User: My target is a DUF1488 family protein from Hyphomicrobiales: MSEVIDDATSAAGYKFDLFDAETKEIVKVFATRDALQKAVAIGDTERSFDLVLIEAANAKFGRGELEEDGLILIKPGDLPD
My starting binder is an antibody Fv: VH: EVQLVESGGGLVQPGGSLRLSCAASGFTISSDLMSWVRQAPGKGLEWVSVILPGGTTYYADSVKGRFTISRHNSKNTLYLQMNSLRAEDTAVYYCARGWMVFDVWGQGTTVTVSS VL: DIVMTQSPSFLSASVGDRVTITCRASQGINEFALAWYQQKPGKAPKLLIYAGDSLHSGVPSRFSGSGSGTEFTLTISSLQPEDFATYYCQQYDDLTPLTFGQGTKLEIK

The two are predicted to dock like this:
Amino acid sequence: MSEVIDDATSAAGYKFDLFDAETKEIVKVFATRDALQKAVAIGDTERSFDLVLIEAANAKFGRGELEEDGLILIKPGDLPD
Amino acid sequence: EVQLVESGGGLVQPGGSLRLSCAASGFTISSDLMSWVRQAPGKGLEWVSVILPGGTTYYADSVKGRFTISRHNSKNTLYLQMNSLRAEDTAVYYCARGWMVFDVWGQGTTVTVSS
Amino acid sequence: DIVMTQSPSFLSASVGDRVTITCRASQGINEFALAWYQQKPGKAPKLLIYAGDSLHSGVPSRFSGSGSGTEFTLTISSLQPEDFATYYCQQYDDLTPLTFGQGTKLEIK
């Protein structure tokens, strides 16, 4: 379990894996429930739901914004308004 | 208006090769998730391959090593190079926008692998 | 691979009926990691519902999705003539590979 995520919060989110071709490692991503709801709203009006999540994950990975265990945590603030 | 139009399907012998094309309009494929999804006659849907905006690709195990997904950014066109074709590759091939969910689909192109 | 099993395989119903189609996963999946598609003969699939219960743009409100764990349902509250089609569920809890159900064909009675 990531240090900053309690059990109730982690159960409400969505996890998926990305493959980093340069390091040849799997990078784990967790989007919080509120981030998912925001991505759904964006996906209906502007951009697809999955692209929004993938772009946010890639951006955080590129900036080195990983949790201590290497997880990419996507909160609502990581998604476009 | 967002549209996807596949072409390049046809009849090919086992062991043969075929290249499918998917012309996109109304959005930029290099900035999106693009997949191929196939449907064998009278059967359900099977995801085949995806290419991500950064160029990373994933394949279903059944086509890995035989199929290559690619794109030509200035032509806004997605491709599927299919080599070493088998009878079980017979299907309608759809290009679709997405990976987790597929929100835009072409009308499909039919590939028949038969002697 | 996560196997998605739909039931029933065939369903006969009348205009105005309430219809429920079930999709069962071979293991527990995230409740947001499920989508539903409609496909008419000779046509490409059309996205109906994603993220478990979110209607895709332009989809009538008579369609709804629900479920968690291993069991998910698509409900059509009052069947219309244009709803006779084949319906597929799809999981994206495991992306390699993502998988579809075998389909449920909804026919006019």
Where do they meet?

Advisor: Every structure and binding outcome here comes from prediction, with nothing measured. Numbering is sequential along each chain; H: and L: mark the binder's heavy and light chains, and target residues have no prefix.

The site spans strands and helices. In CDR-H3, H:Met100 lies against Tyr14, Phe16 and Ile54, while the loop's backbone hydrogen-bonds to Asp50. The light chain also covers Tyr14, reaches Leu36, Val40 and Phe49, and forms a salt bridge from L:Glu31 to Arg33.

User: Take that as the working design. Framework residue L:Tyr50 rests on Val40 and Phe49, and L:Ala51 in CDR-L2 grazes Val40. Is L:Y50Q with L:A51P a gain or a loss for binding?

Advisor: A large predicted loss, and the mutant cannot be placed reliably. Glutamine may give up aromatic packing, or proline may distort the loop, but the effects cannot be separated.

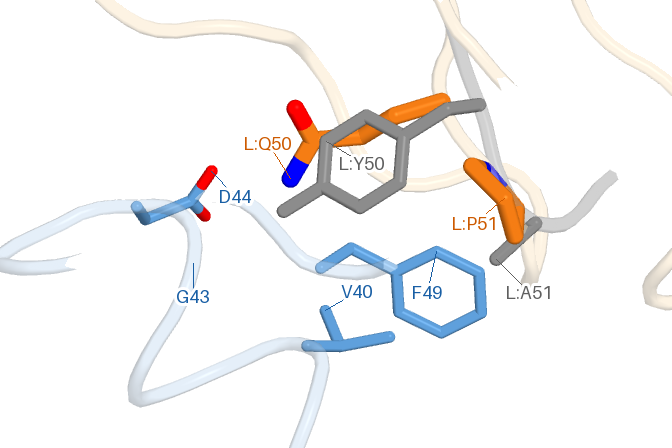
L:Y50Q and L:A51P overlaid on the earlier pose, with old side chains gray, new ones orange, and target residues including Val40 and Phe49 blue. The close-ups each come from a single predicted structure, whose polar contacts are dashed; the text goes by what most predictions agree on, which may be fewer bonds.

User: H:Leu33 in CDR-H1 contacts Asp50, Leu51 and Ile54, and L:Ala33 in CDR-L1 contacts Tyr14. Up, down or flat: how does H:L33S with L:A33S affect binding?

Advisor: Far down, as modelled, with no dependable pose. Both swaps put a small polar group against largely nonpolar surface, so either could be responsible.

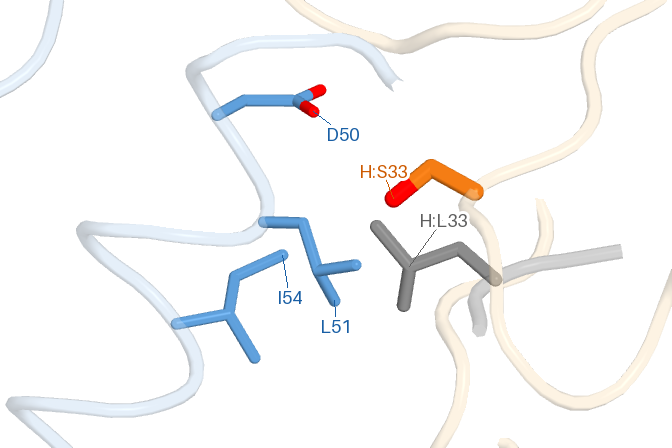
H:L33S beside Asp50, Leu51 and Ile54.

User: L:Tyr92 in CDR-L3 leans on Tyr14 and makes a backbone hydrogen bond to it. Does L:Y92D compromise binding?

Advisor: Yes, it is predicted to. The new contacts are uncertain, but a short, charged aspartate is probably a poor substitute for a ring against Tyr14.

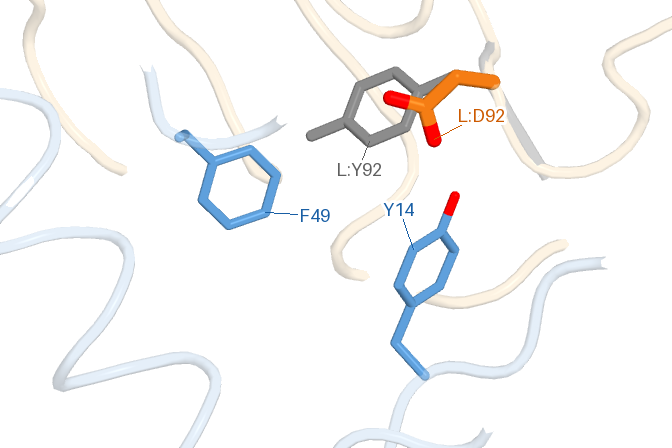
L:Y92D overlaid on the earlier pose, near Tyr14 and Phe49.

User: L:Asn30 in CDR-L1 hydrogen-bonds to the Gly13 backbone and touches Tyr14, while L:Pro97 in CDR-L3 has no lasting target contact. Does the mutant with L:N30S and L:P97S bind more tightly?

Advisor: Yes, predicted binding is tighter, and both swaps enter the working design. L:Ser30 keeps both contacts, and L:Ser97 still makes no consistent one. Elsewhere, H:Trp99 gains packing against Leu18 and Ile54, and H:Met100 against Leu53. The loops may settle so that CDR-H3 sits more snugly, though neither swap can be credited alone.

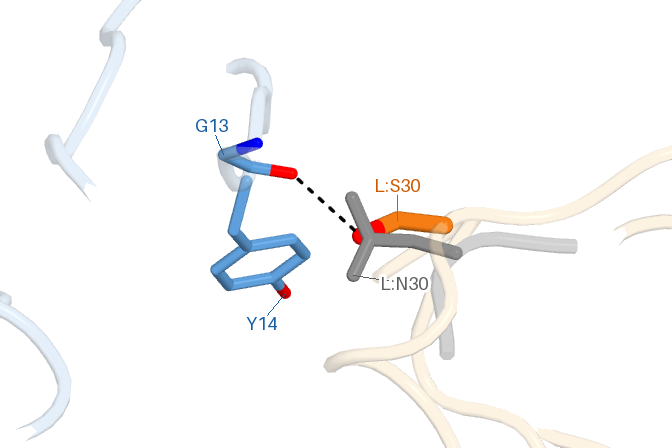
L:N30S beside Gly13 and Tyr14.

User: L:Ser54 in CDR-L2 sits against Val40. Claim: L:S54T and the working design bind about equally. True or false?

Advisor: False; the mutant is expected to bind worse. Threonine still meets Val40, but L:Tyr50 no longer does. The added methyl branch may crowd this spot.

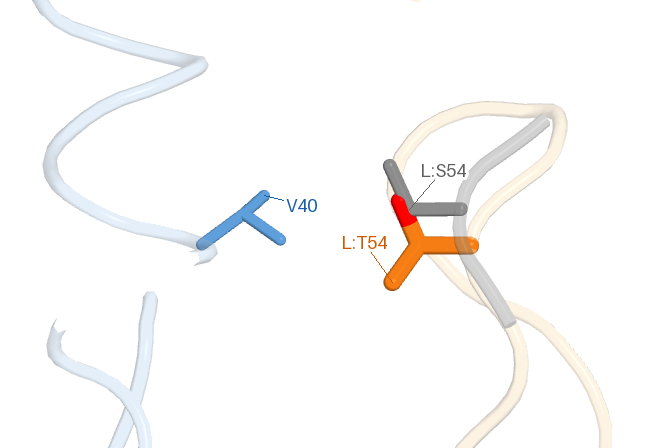
L:S54T beside Val40.

User: L:His56, also in CDR-L2, has no stable contact with the target. Real talk, is L:H56K bad news for binding?

Advisor: No, good news: computed binding rises, and the swap joins the working design. Lysine only brushes Gly43 and Asp44. H:Asp32 gains a hydrogen bond to Ser48, while hydrogen bonds from the H:Val101 backbone to Asp50 and from L:Tyr50 to Asp44 disappear, as does L:Tyr92's contact with Phe49. Attraction to the negative Asp44 may help, but these mixed changes don't clearly explain the gain.

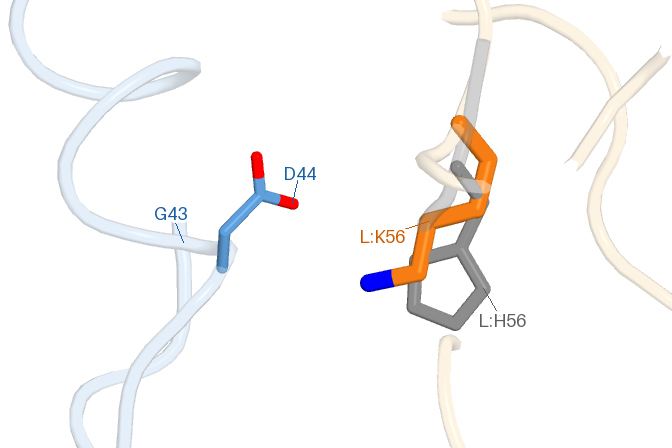
L:H56K beside Gly43 and Asp44.

User: In the working design, L:Leu95 in CDR-L3 lies against Phe16. Is L:L95D a gain or a loss?

Advisor: A large loss in the prediction, which yields no trustworthy pose. Holding a carboxylate against a phenyl ring would probably strip away its water with little in return.

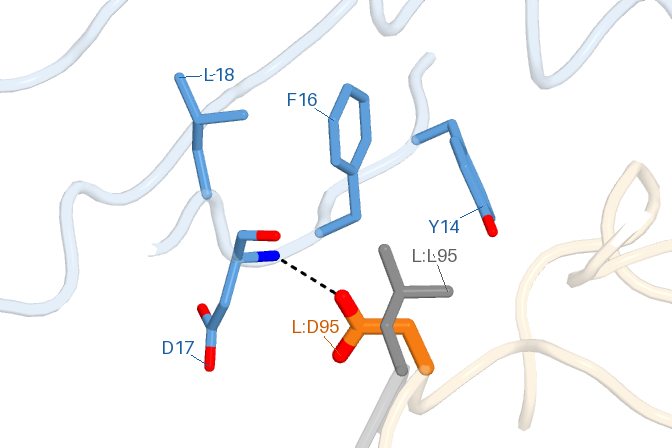
L:L95D beside Tyr14, Phe16, Asp17 and Leu18.

User: Back to L:Tyr92, with its packing and backbone hydrogen bond to Tyr14. Up, down or flat for L:Y92N?

Advisor: Predicted binding goes sharply down. The backbone bond survives, but the packing on Tyr14 goes, and L:Ser54 loses Val40. Together with the aspartate mutant, this suggests that the large aromatic side chain matters here.

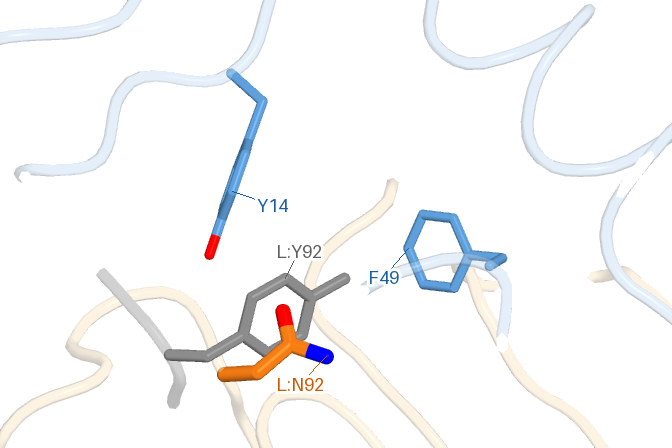
L:Y92N beside Tyr14 and Phe49.

User: H:Asp32 in CDR-H1 hydrogen-bonds to Ser48, touches Leu51 and sits near the like-charged Asp50. L:Ser57 in CDR-L2 touches Asp44. Does H:D32N with L:S57A compromise binding?

Advisor: No, it is predicted to roughly match the working design, which stays unchanged. Asparagine only skims Ser48 and Leu51, and alanine has no persistent contact. Relief of charge repulsion may offset the lost contacts, or they may simply be worth little.

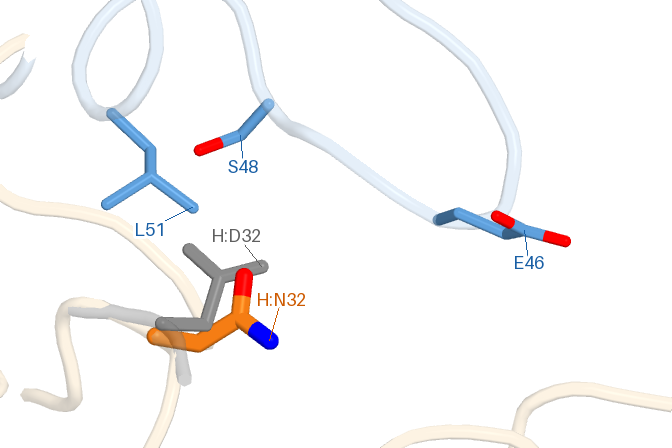
H:D32N beside Glu46, Ser48 and Leu51.

User: So L:Ser57 still meets Asp44, and L:Leu95 meets Phe16. Does the mutant with L:S57N and L:L95K bind more tightly?

Advisor: No; modelled binding is far weaker, and the placement is unreliable. A charge against Phe16 is a plausible cause, as with aspartate, but L:S57N may contribute.

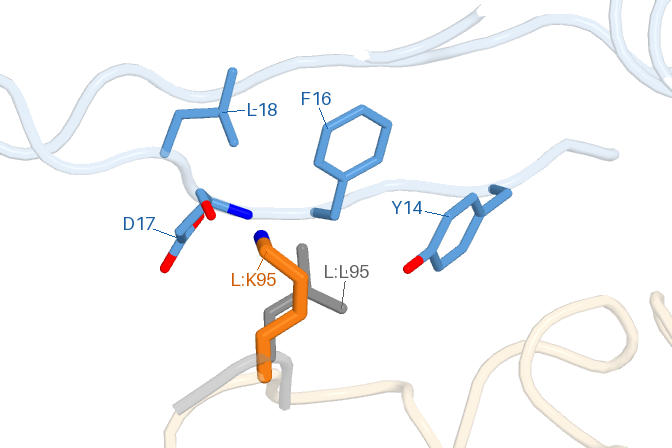
L:L95K overlaid on the earlier pose, near Tyr14, Phe16, Asp17 and Leu18.

User: L:L95S changes only that leucine on Phe16. Claim: it binds about as well as the working design. True or false?

Advisor: False; it is predicted to bind far worse. Serine makes no sustained contact, and H:Met100 loses Leu53. Since serine is uncharged, losing nonpolar bulk seems to be enough to do harm.

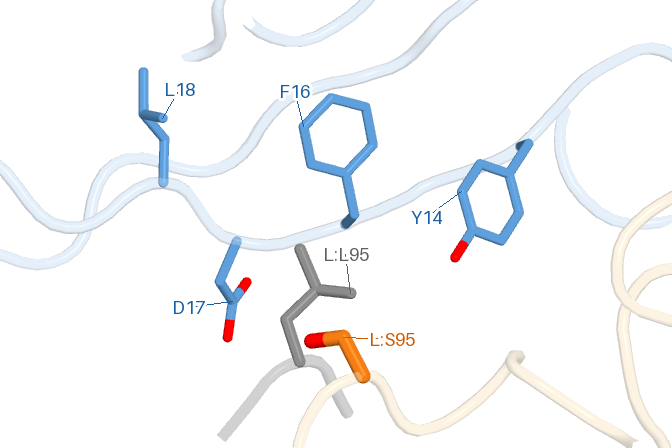
L:L95S beside Tyr14, Phe16, Asp17 and Leu18.

User: Returning to L:Ser54 against Val40, is L:S54A bad news?

Advisor: No, the prediction is neutral news, and the working design keeps serine. Alanine retains the Val40 contact. The hydroxyl looks dispensable, and given the threonine result, small size probably matters more.

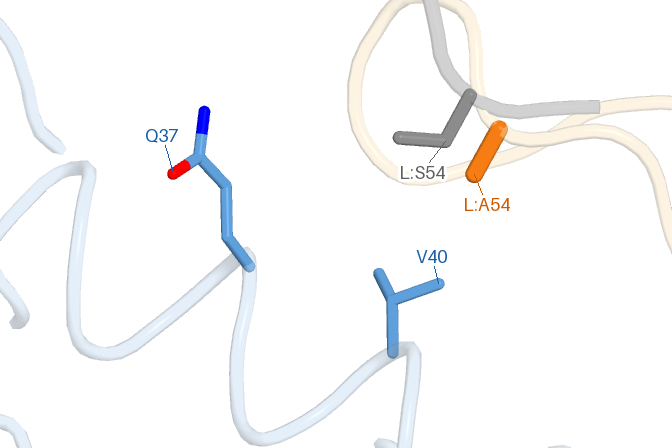
L:S54A beside Gln37 and Val40.

User: H:Met100 nestles among Tyr14, Phe16, Asp50, Leu53 and Ile54, with a backbone hydrogen bond to Asp50. H:Asp103, also in CDR-H3, just reaches Ser48. Is H:M100N with H:D103L a gain or a loss?

Advisor: A large computed loss, with no pose firm enough to read contacts from. Short, polar asparagine probably cannot fill the hydrophobic patch as flexible methionine does, although H:D103L could share the blame.

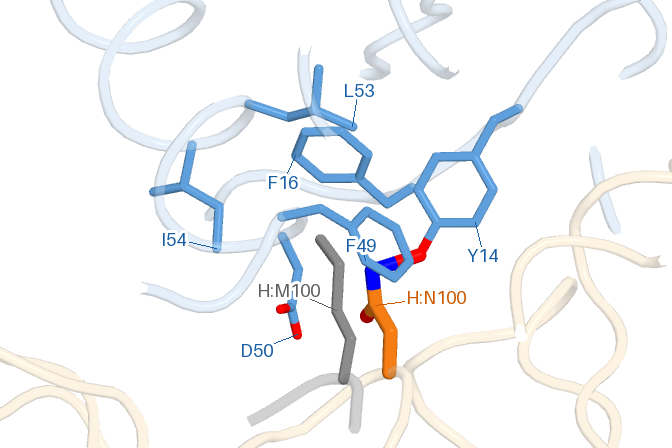
H:M100N among Tyr14, Phe16, Phe49, Asp50, Leu53 and Ile54.

User: L:Ser30 hydrogen-bonds to the Gly13 backbone, and L:Leu95 rests on Phe16. Up, down or flat for L:S30E with L:L95F?

Advisor: Far down, by prediction. Glutamate loses the hydrogen bond and only grazes Ala12 and Gly13. Phenylalanine contacts Phe16 and Asp17, but H:Met100 loses Leu53, L:Ala33 loses Tyr14, and L:Ala51 loses Phe49. Either larger side chain might push the binder out of its close fit.

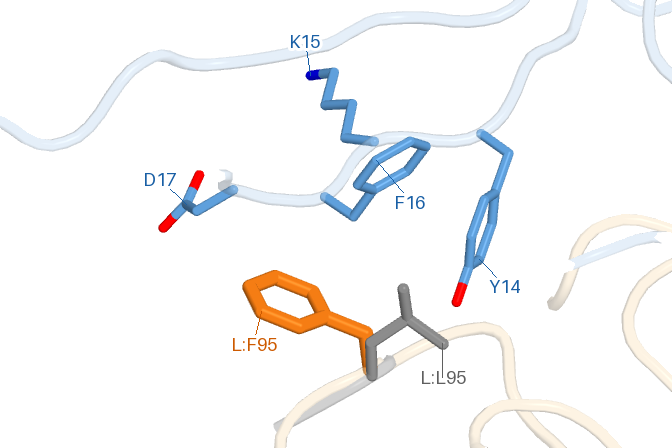
L:L95F with the old binder overlaid on the new pose, near Tyr14, Lys15, Phe16 and Asp17.

User: Does trimming L:Leu95, the neighbour of Phe16, with L:L95A compromise binding?

Advisor: Yes, severely, according to the prediction. Alanine has no lasting contact, and H:Met100 again loses Leu53, although L:Tyr50 gains a hydrogen bond to the Val40 backbone. Being nonpolar is apparently not enough without the length to reach Phe16.

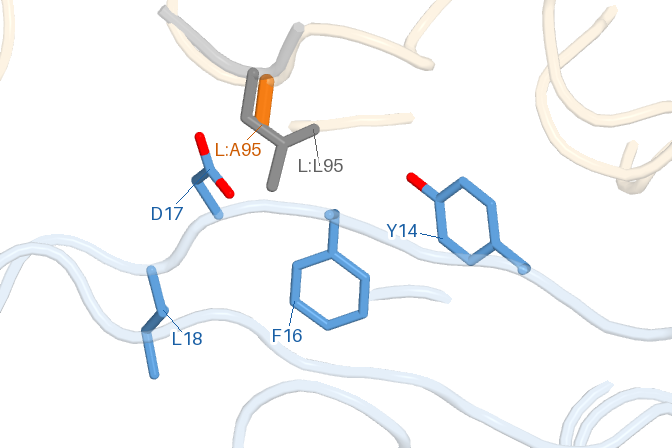
L:L95A beside Tyr14, Phe16, Asp17 and Leu18.

User: Which design comes out best overall?

Advisor: The one carrying L:N30S, L:P97S and L:H56K. It is predicted to bind far better than the start, with a confidently modelled interface. Its sequence is: VH: EVQLVESGGGLVQPGGSLRLSCAASGFTISSDLMSWVRQAPGKGLEWVSVILPGGTTYYADSVKGRFTISRHNSKNTLYLQMNSLRAEDTAVYYCARGWMVFDVWGQGTTVTVSS VL: DIVMTQSPSFLSASVGDRVTITCRASQGISEFALAWYQQKPGKAPKLLIYAGDSLKSGVPSRFSGSGSGTEFTLTISSLQPEDFATYYCQQYDDLTSLTFGQGTKLEIK

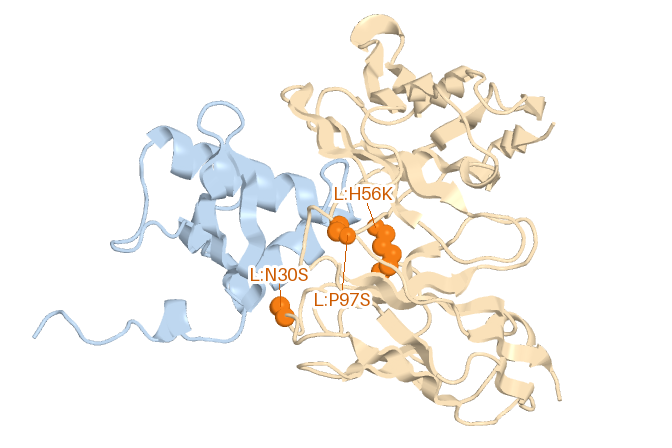
The whole final complex, with the target pale blue, the binder pale orange, and side chains that differ from the start as orange spheres.

User: What does this target want from a binder?

Advisor: The predictions favor well-fitted hydrophobic cover over Tyr14, Phe16 and the nearby helix. Single swaps give the clearest support to aromatic L:Tyr92 on Tyr14 and medium-sized, nonpolar L:Leu95 on Phe16. Paired swaps suggest, less firmly, keeping H:Met100, H:Leu33 and L:Tyr50 for their packing.

Around that core, the favored design has CDR-H3 backbone hydrogen bonds to Asp50, a small polar L:Ser30 at Gly13, and a positive L:Lys56 near Asp44. Serine or alanine suits L:54.

The predictions argue against short polar residues at L:92, small or charged ones at L:95, and threonine's branching at L:54. They also disfavor enlarging L:30 and L:95 together, even when contact with Phe16 survives.